Substitutions in a minibinder against a winged helix-turn-helix protein

The target was a winged helix-turn-helix domain-containing protein from unclassified Candidatus Micrarchaeota.

Target sequence: MVSIEQYFGECAGVIWRALNGKAPQSLSQLSRSTKLSPARLNAGLGWLAREGKLQVDGDAPLRYRFSLK

Starting binder sequence: SSFTAEEVREAIEELKEVKENGGPGAWFVYIIVFNFLEDVAEELGDEEALRELKEIEREFNKLFMSDEEDYEKLKRLMERIIKILERVLRQLS

A model of the two together, with the target as the first chain:
């Protein structure tokens, strides 16, 4: 059994590694590279954003690209 | 091909699930599946799908920027995306 904090941190870690040193990625590209379900991808992105580690570019939702600060 | 029929089937199933059941993540799944289909259509050179996706994107942006929660309009956009995914699946099968 994992704690809730461990769960979110693990999702965030997977995403962090997928973004580290890479060009900005769409949600679809992150979903494919991380193999995370949409729910887990959302959880990890929220965690990274709360930690101030996430950069989002794009002027409309379907054009958003994600990178690390 | 960088994309498989299995991946397309999975996208269809995910979008159908949120269309039917709703939930706080429905917008997130919509964005993921839209991005995916756009990439598949570009790789296939499916210009008809790309034109349809541009129309769908315009409607989505209006809906997303609205102060109103209009889930019926979102479901209609999901239905259009599912139809395109099903057509694309036949191309990959």
């Amino acid at each position: 059994m994992v704690s809730i904090e461990q769960y979110f941190g693990e999702c965030a870690g997977v995403i962090w590694r997928a973004l580290n040193g890479k060009a900005p990625q769409s949600l679809s590209q992150l979903s494919r590279s991380t193999k995370l379900s949409p729910a887990r991808l959302n959880a990890g992105l929220g965690w990274l954003a709360r930690e101030g580690k996430l950069q989002v570019d794009g002027d409309a939702p379907l054009r958003y690209r994600f990178s690390l600060k | 091909s960088s994309f498989t029929a299995e991946e397309v089937r999975e996208a269809i199933e995910e979008l159908k699930e949120v269309k039917e059941n709703g939930g706080p993540g429905a917008w997130f799944v919509y964005i993921i599946v839209f991005n995916f289909l756009e990439d598949v259509a570009e790789e296939l050179g499916d210009e008809e799908a790309l034109r349809e996706l541009k129309e769908i994107e315009r409607e989505f942006n209006k809906l997303f920027m609205s102060d109103e929660e209009d889930y019926e309009k979102l479901k209609r956009l999901m239905e259009r995306i599912i139809k395109i995914l099903e057509r694309v699946l036949r191309q990959l099968s």

Every structure and effect on binding described here came from computation, not experiment.

1. Y30F made the binder more likely to bind, by the model, and this candidate became the template, the best design so far. On binder helix 2, Y30 had rested against target L62, whereas F30 only grazed it. Shedding a hydroxyl may have suited this greasy neighbor, but the contacts did not explain the gain.

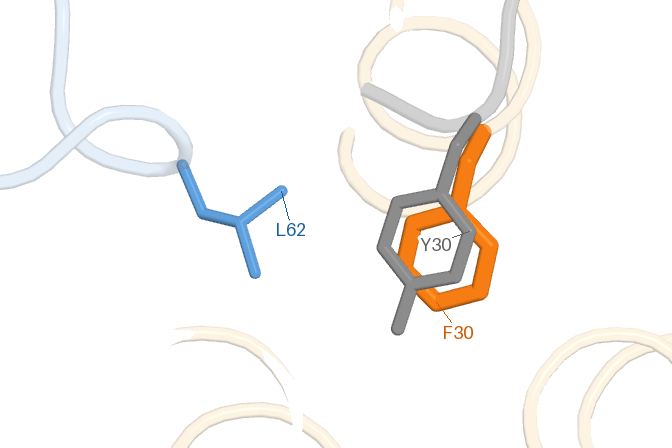
Y30F beside target L62, with the old side chain gray, the new one orange and target residues blue. Only one of the repeated predictions is pictured each time, with dashes for its possible hydrogen bonds; the discussion ignores those that don't recur across predictions.

2. With I31T/F60N, the model rated binding far less likely. Binder I31 had lain against target L27 and L62, and F60, on helix 3, against P61 and L62. The candidate could not be placed reliably, plausibly because smaller, polar side chains covered this hydrophobic patch poorly.

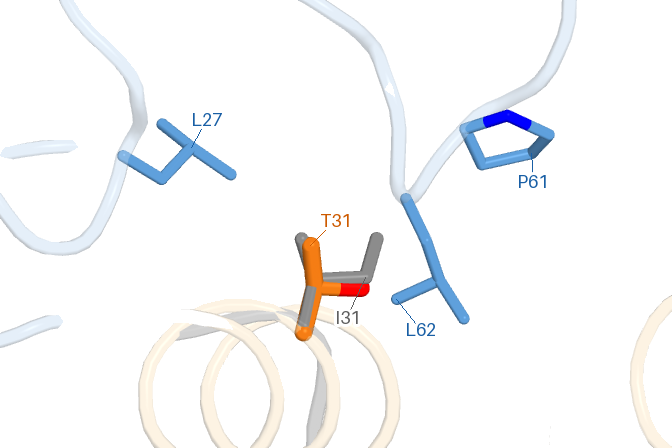
I31T, overlaid on the template's pose, with target L27, P61 and L62.

3. V29I/F34K/E38A was also far less likely to bind, by the model, and its position on the target was uncertain. In the template, V29 had met target P38, F34 had covered L62, and E38 had formed a salt bridge with R63. Losing the ring or the acid could have been costly, though neither was tested alone.

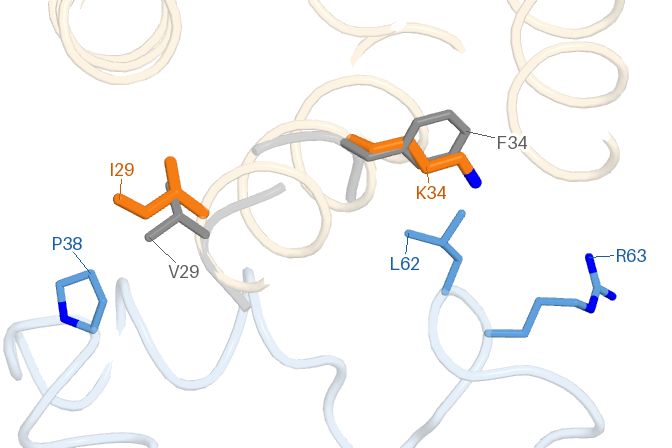
V29I and F34K with target P38, L62 and R63.

4. S2N/N35Q raised the modelled likelihood of binding and became the template. Binder N35 had touched target S26 and S28 and hydrogen-bonded to the L62 backbone. Q35, a methylene longer, bonded to the backbones of L27, S28 and L62, which suggested that its reach helped. N2 kept the old backbone hydrogen bond to target R32, and binder F3 regained a contact with R32 lost in the first candidate.

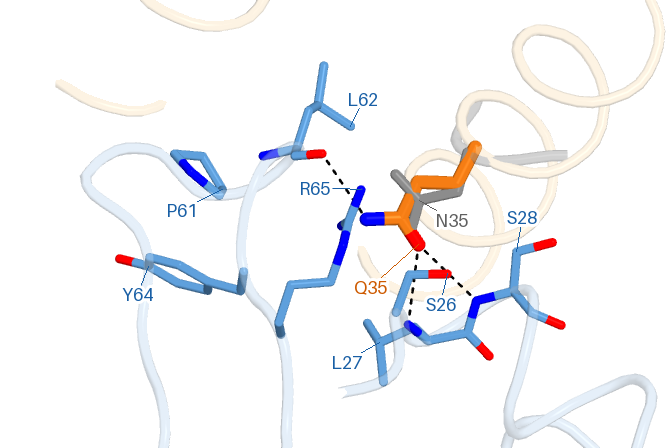
N35Q among target S26, L27, S28, P61, L62, Y64 and R65.

5. The model judged A11Y/G25M/L89A more likely to bind, and all three substitutions were carried forward. None of the old residues had consistently reached the target. Now M25, in a loop, lay against target P38, and Y11, on helix 1, brushed S31 and R32, while A89 stayed clear. The larger side chains probably extended the interface.

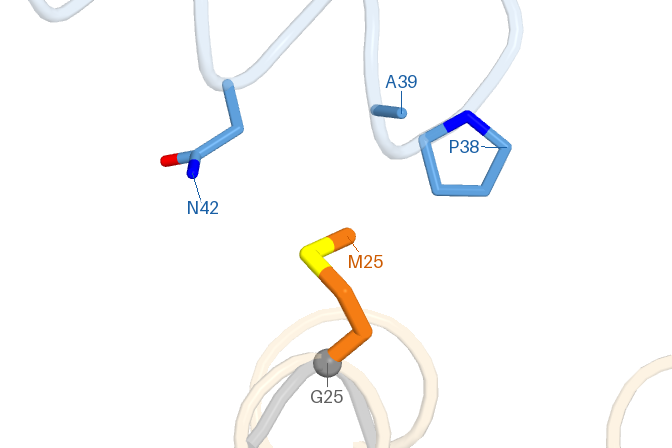
G25M near target P38, A39 and N42.

6. I31V left the candidate about as likely to bind, by the model, so the template stood. Valine met target L27 and L62 as isoleucine had, suggesting that this hydrophobic site could spare a carbon.

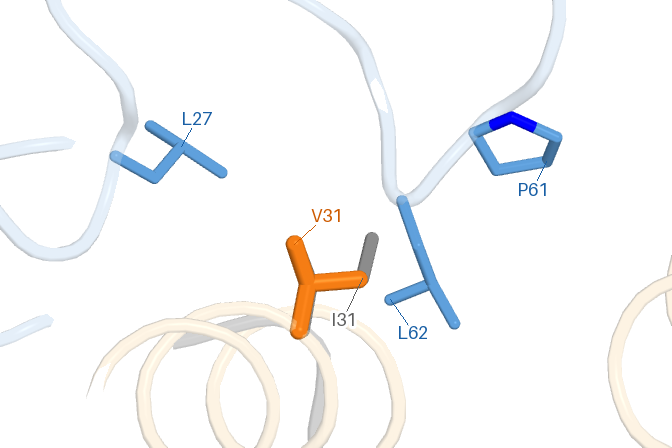
I31V with target L27, P61 and L62.

7. E14V/F36I was less likely to bind, by the model, and was dropped. Binder E14 had leaned on target P38, which the shorter valine scarcely reached. I36 still touched R32 and lay against S28, but the backbone hydrogen bond from F36 to S28 was gone. Either loss may have outweighed a new contact between binder M25 and target N42.

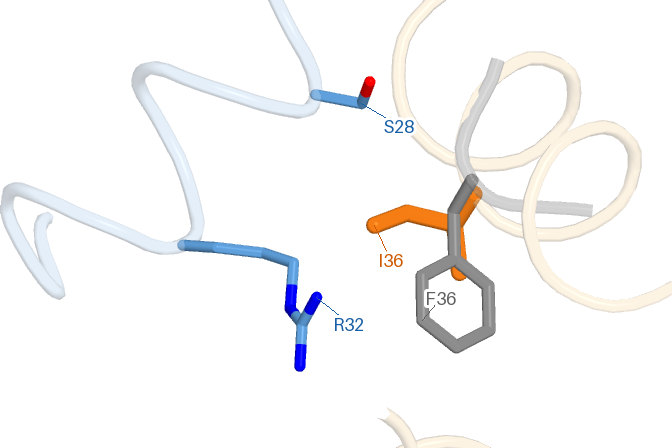
F36I beside target S28 and R32.

8. For E14D/F28L/E57D, the modelled chance of binding fell. Binder F28 had spanned target L27, P38, L41 and N42, but leucine retained only P38 and N42, and D14 no longer reached P38. D57 preserved the contact with L62 and the salt bridge to R63, although binder E38 lost its own bridge. Shorter side chains seemed to fill the interface less well.

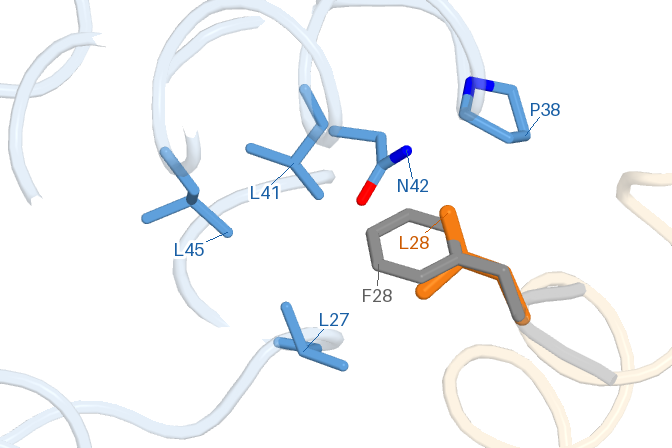
F28L with target L27, P38, L41, N42 and L45.

9. E14K/F28G came out less likely to bind in the model. K14 lost the contact with target P38, and glycine, with no side chain to replace the ring, only grazed L27. Binder I32 and Q35 made new contacts around target S28 and S31, apparently too little to compensate.

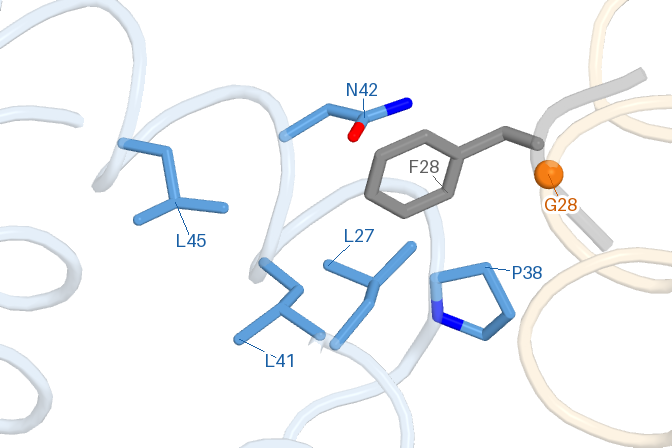
F28G with target L27, P38, L41, N42 and L45.

10. By the model, M25I/E38R lowered the likelihood of binding. I25 met target P38 as methionine had. Binder R38 gained a hydrogen bond to the target L62 backbone, but replaced the salt bridge to R63 with a nearby positive charge. Repulsion was a plausible cause, though binder F60 also lost touch with target P61.

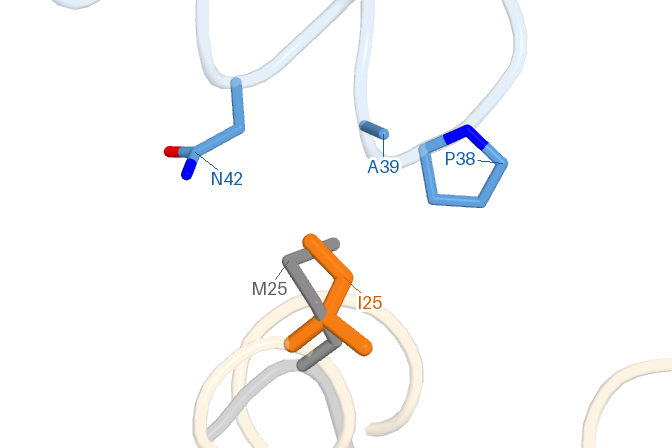
M25I near target P38, A39 and N42.

11. E7R alone made binding less likely in the model. On helix 1, E7 had formed a salt bridge with target R32, which the new arginine hardly approached. Binder N2 and F3 also lost R32, and E14 lost P38. The acid thus appeared to hold this end of the binder against the target.

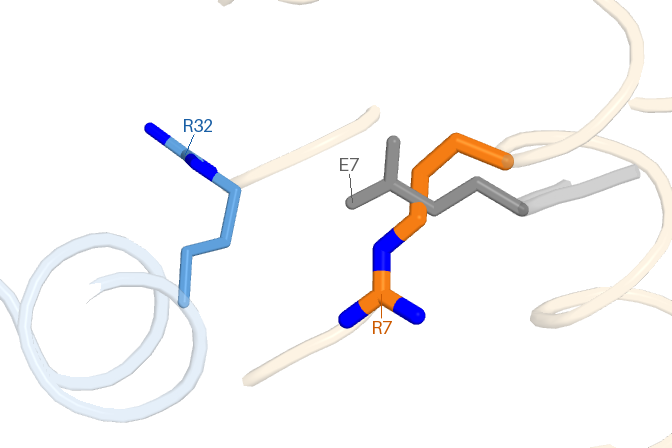
E7R beside target R32.

12. F34Y/L37A was more likely to bind, by the model, and became the template. Y34 kept an aromatic ring against target L62, and position 37 had no lasting target contact before or after. Binder Y11 settled against target R32 while F60 lost P61. These small shifts did not clearly explain the gain.

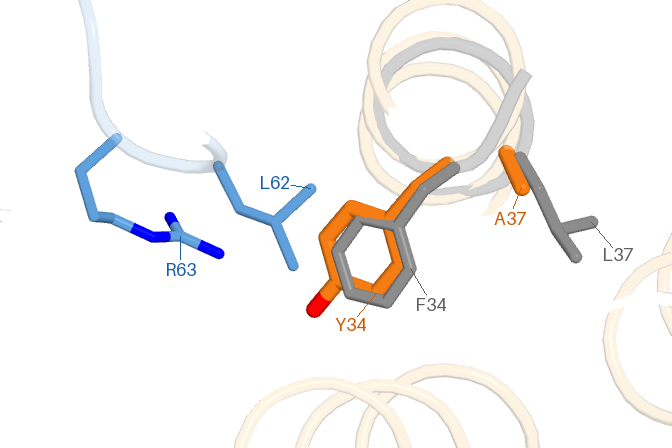
F34Y and L37A with target L62 and R63.

13. F3E/F30Y/Q35K was far less likely to bind, by the model, and had no dependable placement. Binder F3 had contacted target R32, F30 had met L62, and Q35 had bonded to the backbones of L27, S28 and L62. Lysine cannot accept hydrogen bonds through its side chain as glutamine does, making it a suspect, but the candidate also removed a ring and reversed the favorable Y30F.

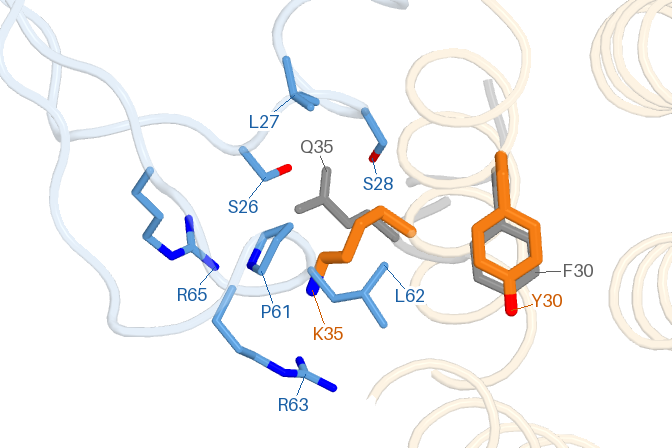
Q35K and F30Y with target S26, L27, S28, P61, L62, R63 and R65.

14. The model found E14L/V29T/F64D more likely to bind, and it became the template. L14 and T29 both kept contact with target P38, whose nonpolar ring may have suited leucine better than glutamate. D64 gave up the contact F64 had made with target P61. Meanwhile binder Y11 gained a contact with S31 and a hydrogen bond to the R32 backbone, and M25 moved from P38 to A39.

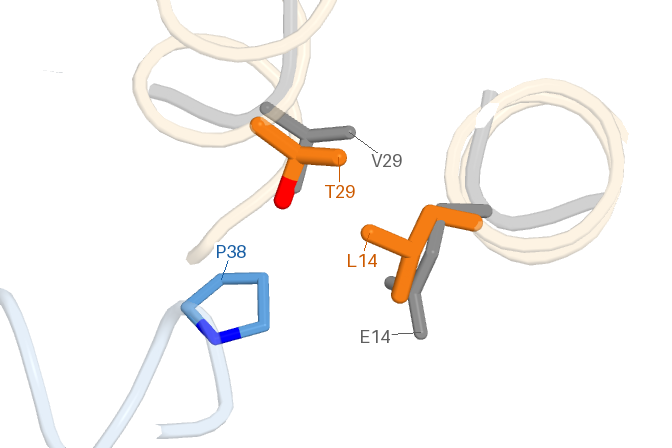
E14L and V29T around target P38.

15. I31V/I81V/V88A made no appreciable difference to the modelled chance of binding and was not kept. V31 preserved the contacts with target L27, P61 and L62. Binder positions 81 and 88, on helix 4, stayed off the interface.

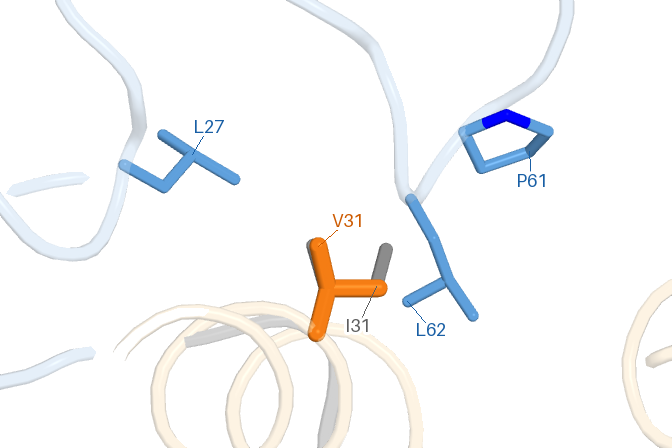
I31V against target L27, P61 and L62.

16. With R87K/R90K, binding was about as likely as before, by the model, and the template remained. Both substitutions conserved positive charge on helix 4, where neither old nor new residues engaged the target.

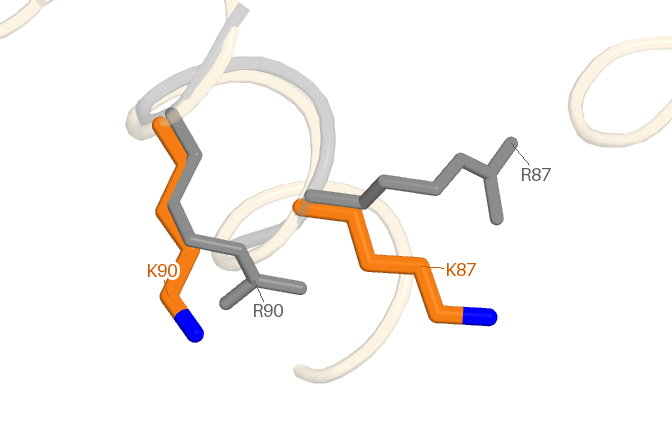
R87K and R90K, with no target residue near enough to draw.

17. F3T/L14R/E57F made the candidate far less likely to bind in the model. T3 and R14 traded their contacts with target R32 and P38 for hydrogen bonds to R32 and S31, respectively. F57 lay against A60, L62 and R63 but could not form the glutamate's salt bridge. Binder N2, E7 and Y11 also lost contacts around R32, so the new bonds seemed a poor exchange.

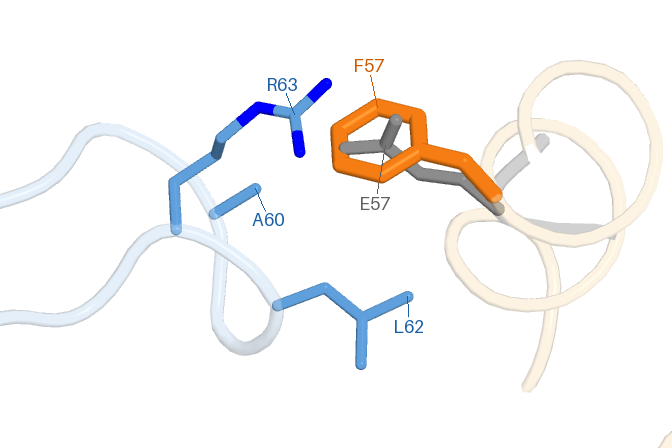
E57F with target A60, L62 and R63.

18. I31V/L85G was about as likely to bind as the template, by the model, and was set aside. V31 kept target L27 and L62 but lost P61, and binder E7 and T29 lay less closely against target R32 and P38. Position 85 remained off the interface, though glycine generally destabilizes helices.

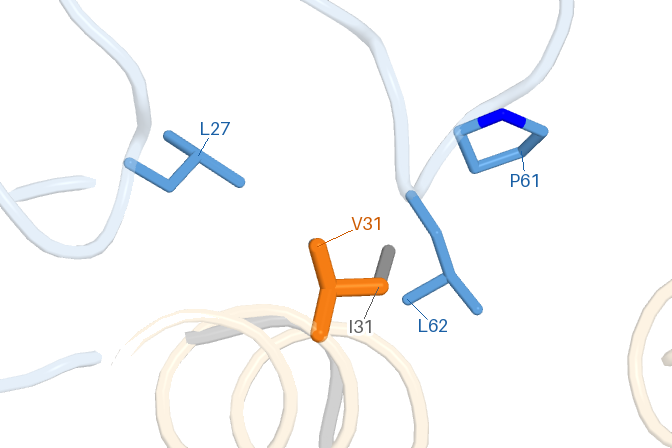
I31V near target L27, P61 and L62.

19. By the model, F3D/M25Y/E57T was less likely to bind and was not adopted. Y25 met target A39 and N42 as methionine had, and T57 kept L62 but lost the R63 salt bridge. Despite its opposite charge, D3 did not engage target R32, and binder N2 and E7 lost contacts there too. A new hydrogen bond from binder D39 to target S28 apparently fell short of offsetting this.

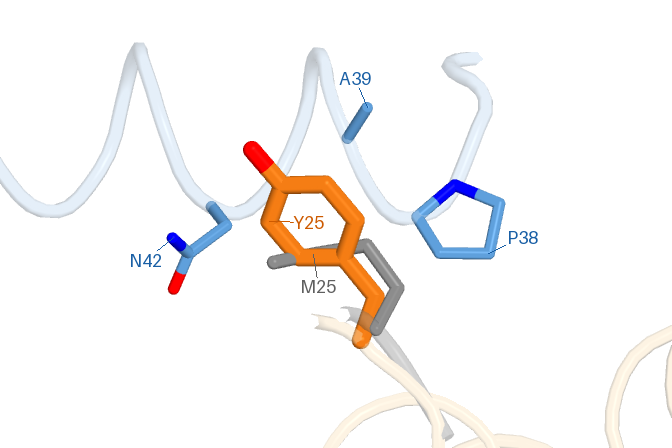
M25Y near target P38, A39 and N42.

The best design overall was candidate 14, which the model placed confidently and rated far more likely to bind than the start. It carried S2N/A11Y/E14L/G25M/V29T/Y30F/F34Y/N35Q/L37A/F64D/L89A.

Final binder sequence: SNFTAEEVREYIELLKEVKENGGPMAWFTFIIVYQFAEDVAEELGDEEALRELKEIEREFNKLDMSDEEDYEKLKRLMERIIKILERVARQLS

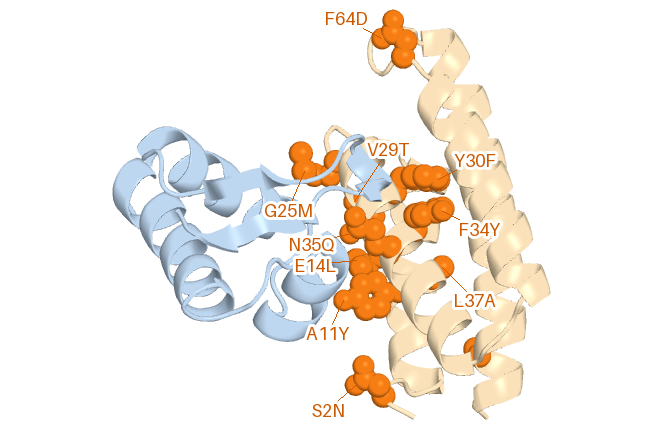
The whole final complex, with the target pale blue, the binder pale orange and side chains that differ from the start as orange spheres.

The predictions favored a hydrophobic binder face flanked by acids, although most substitutions were tested in groups, leaving individual contributions inferred. Target L27, P61 and L62 suited isoleucine or valine at binder position 31, with rings at 30, 34 and 60 around L62. The surface around target P38 suited the large ring of F28, supported by L14, M25 and T29. Glutamine at 35 reached the target backbone, and F36 bonded to S28. Target R32 paired with binder E7, alongside F3 and Y11, and target R63 paired with E38 and E57.

The predictions argued against positive charges facing those arginines, removing their acidic partners, shrinking F28, replacing F3 with a polar residue, and putting small polar residues at 31 and 60 or lysine at 34 or 35. Helix 4 lay outside the interface, and the substitutions tried there showed no clear effect of their own.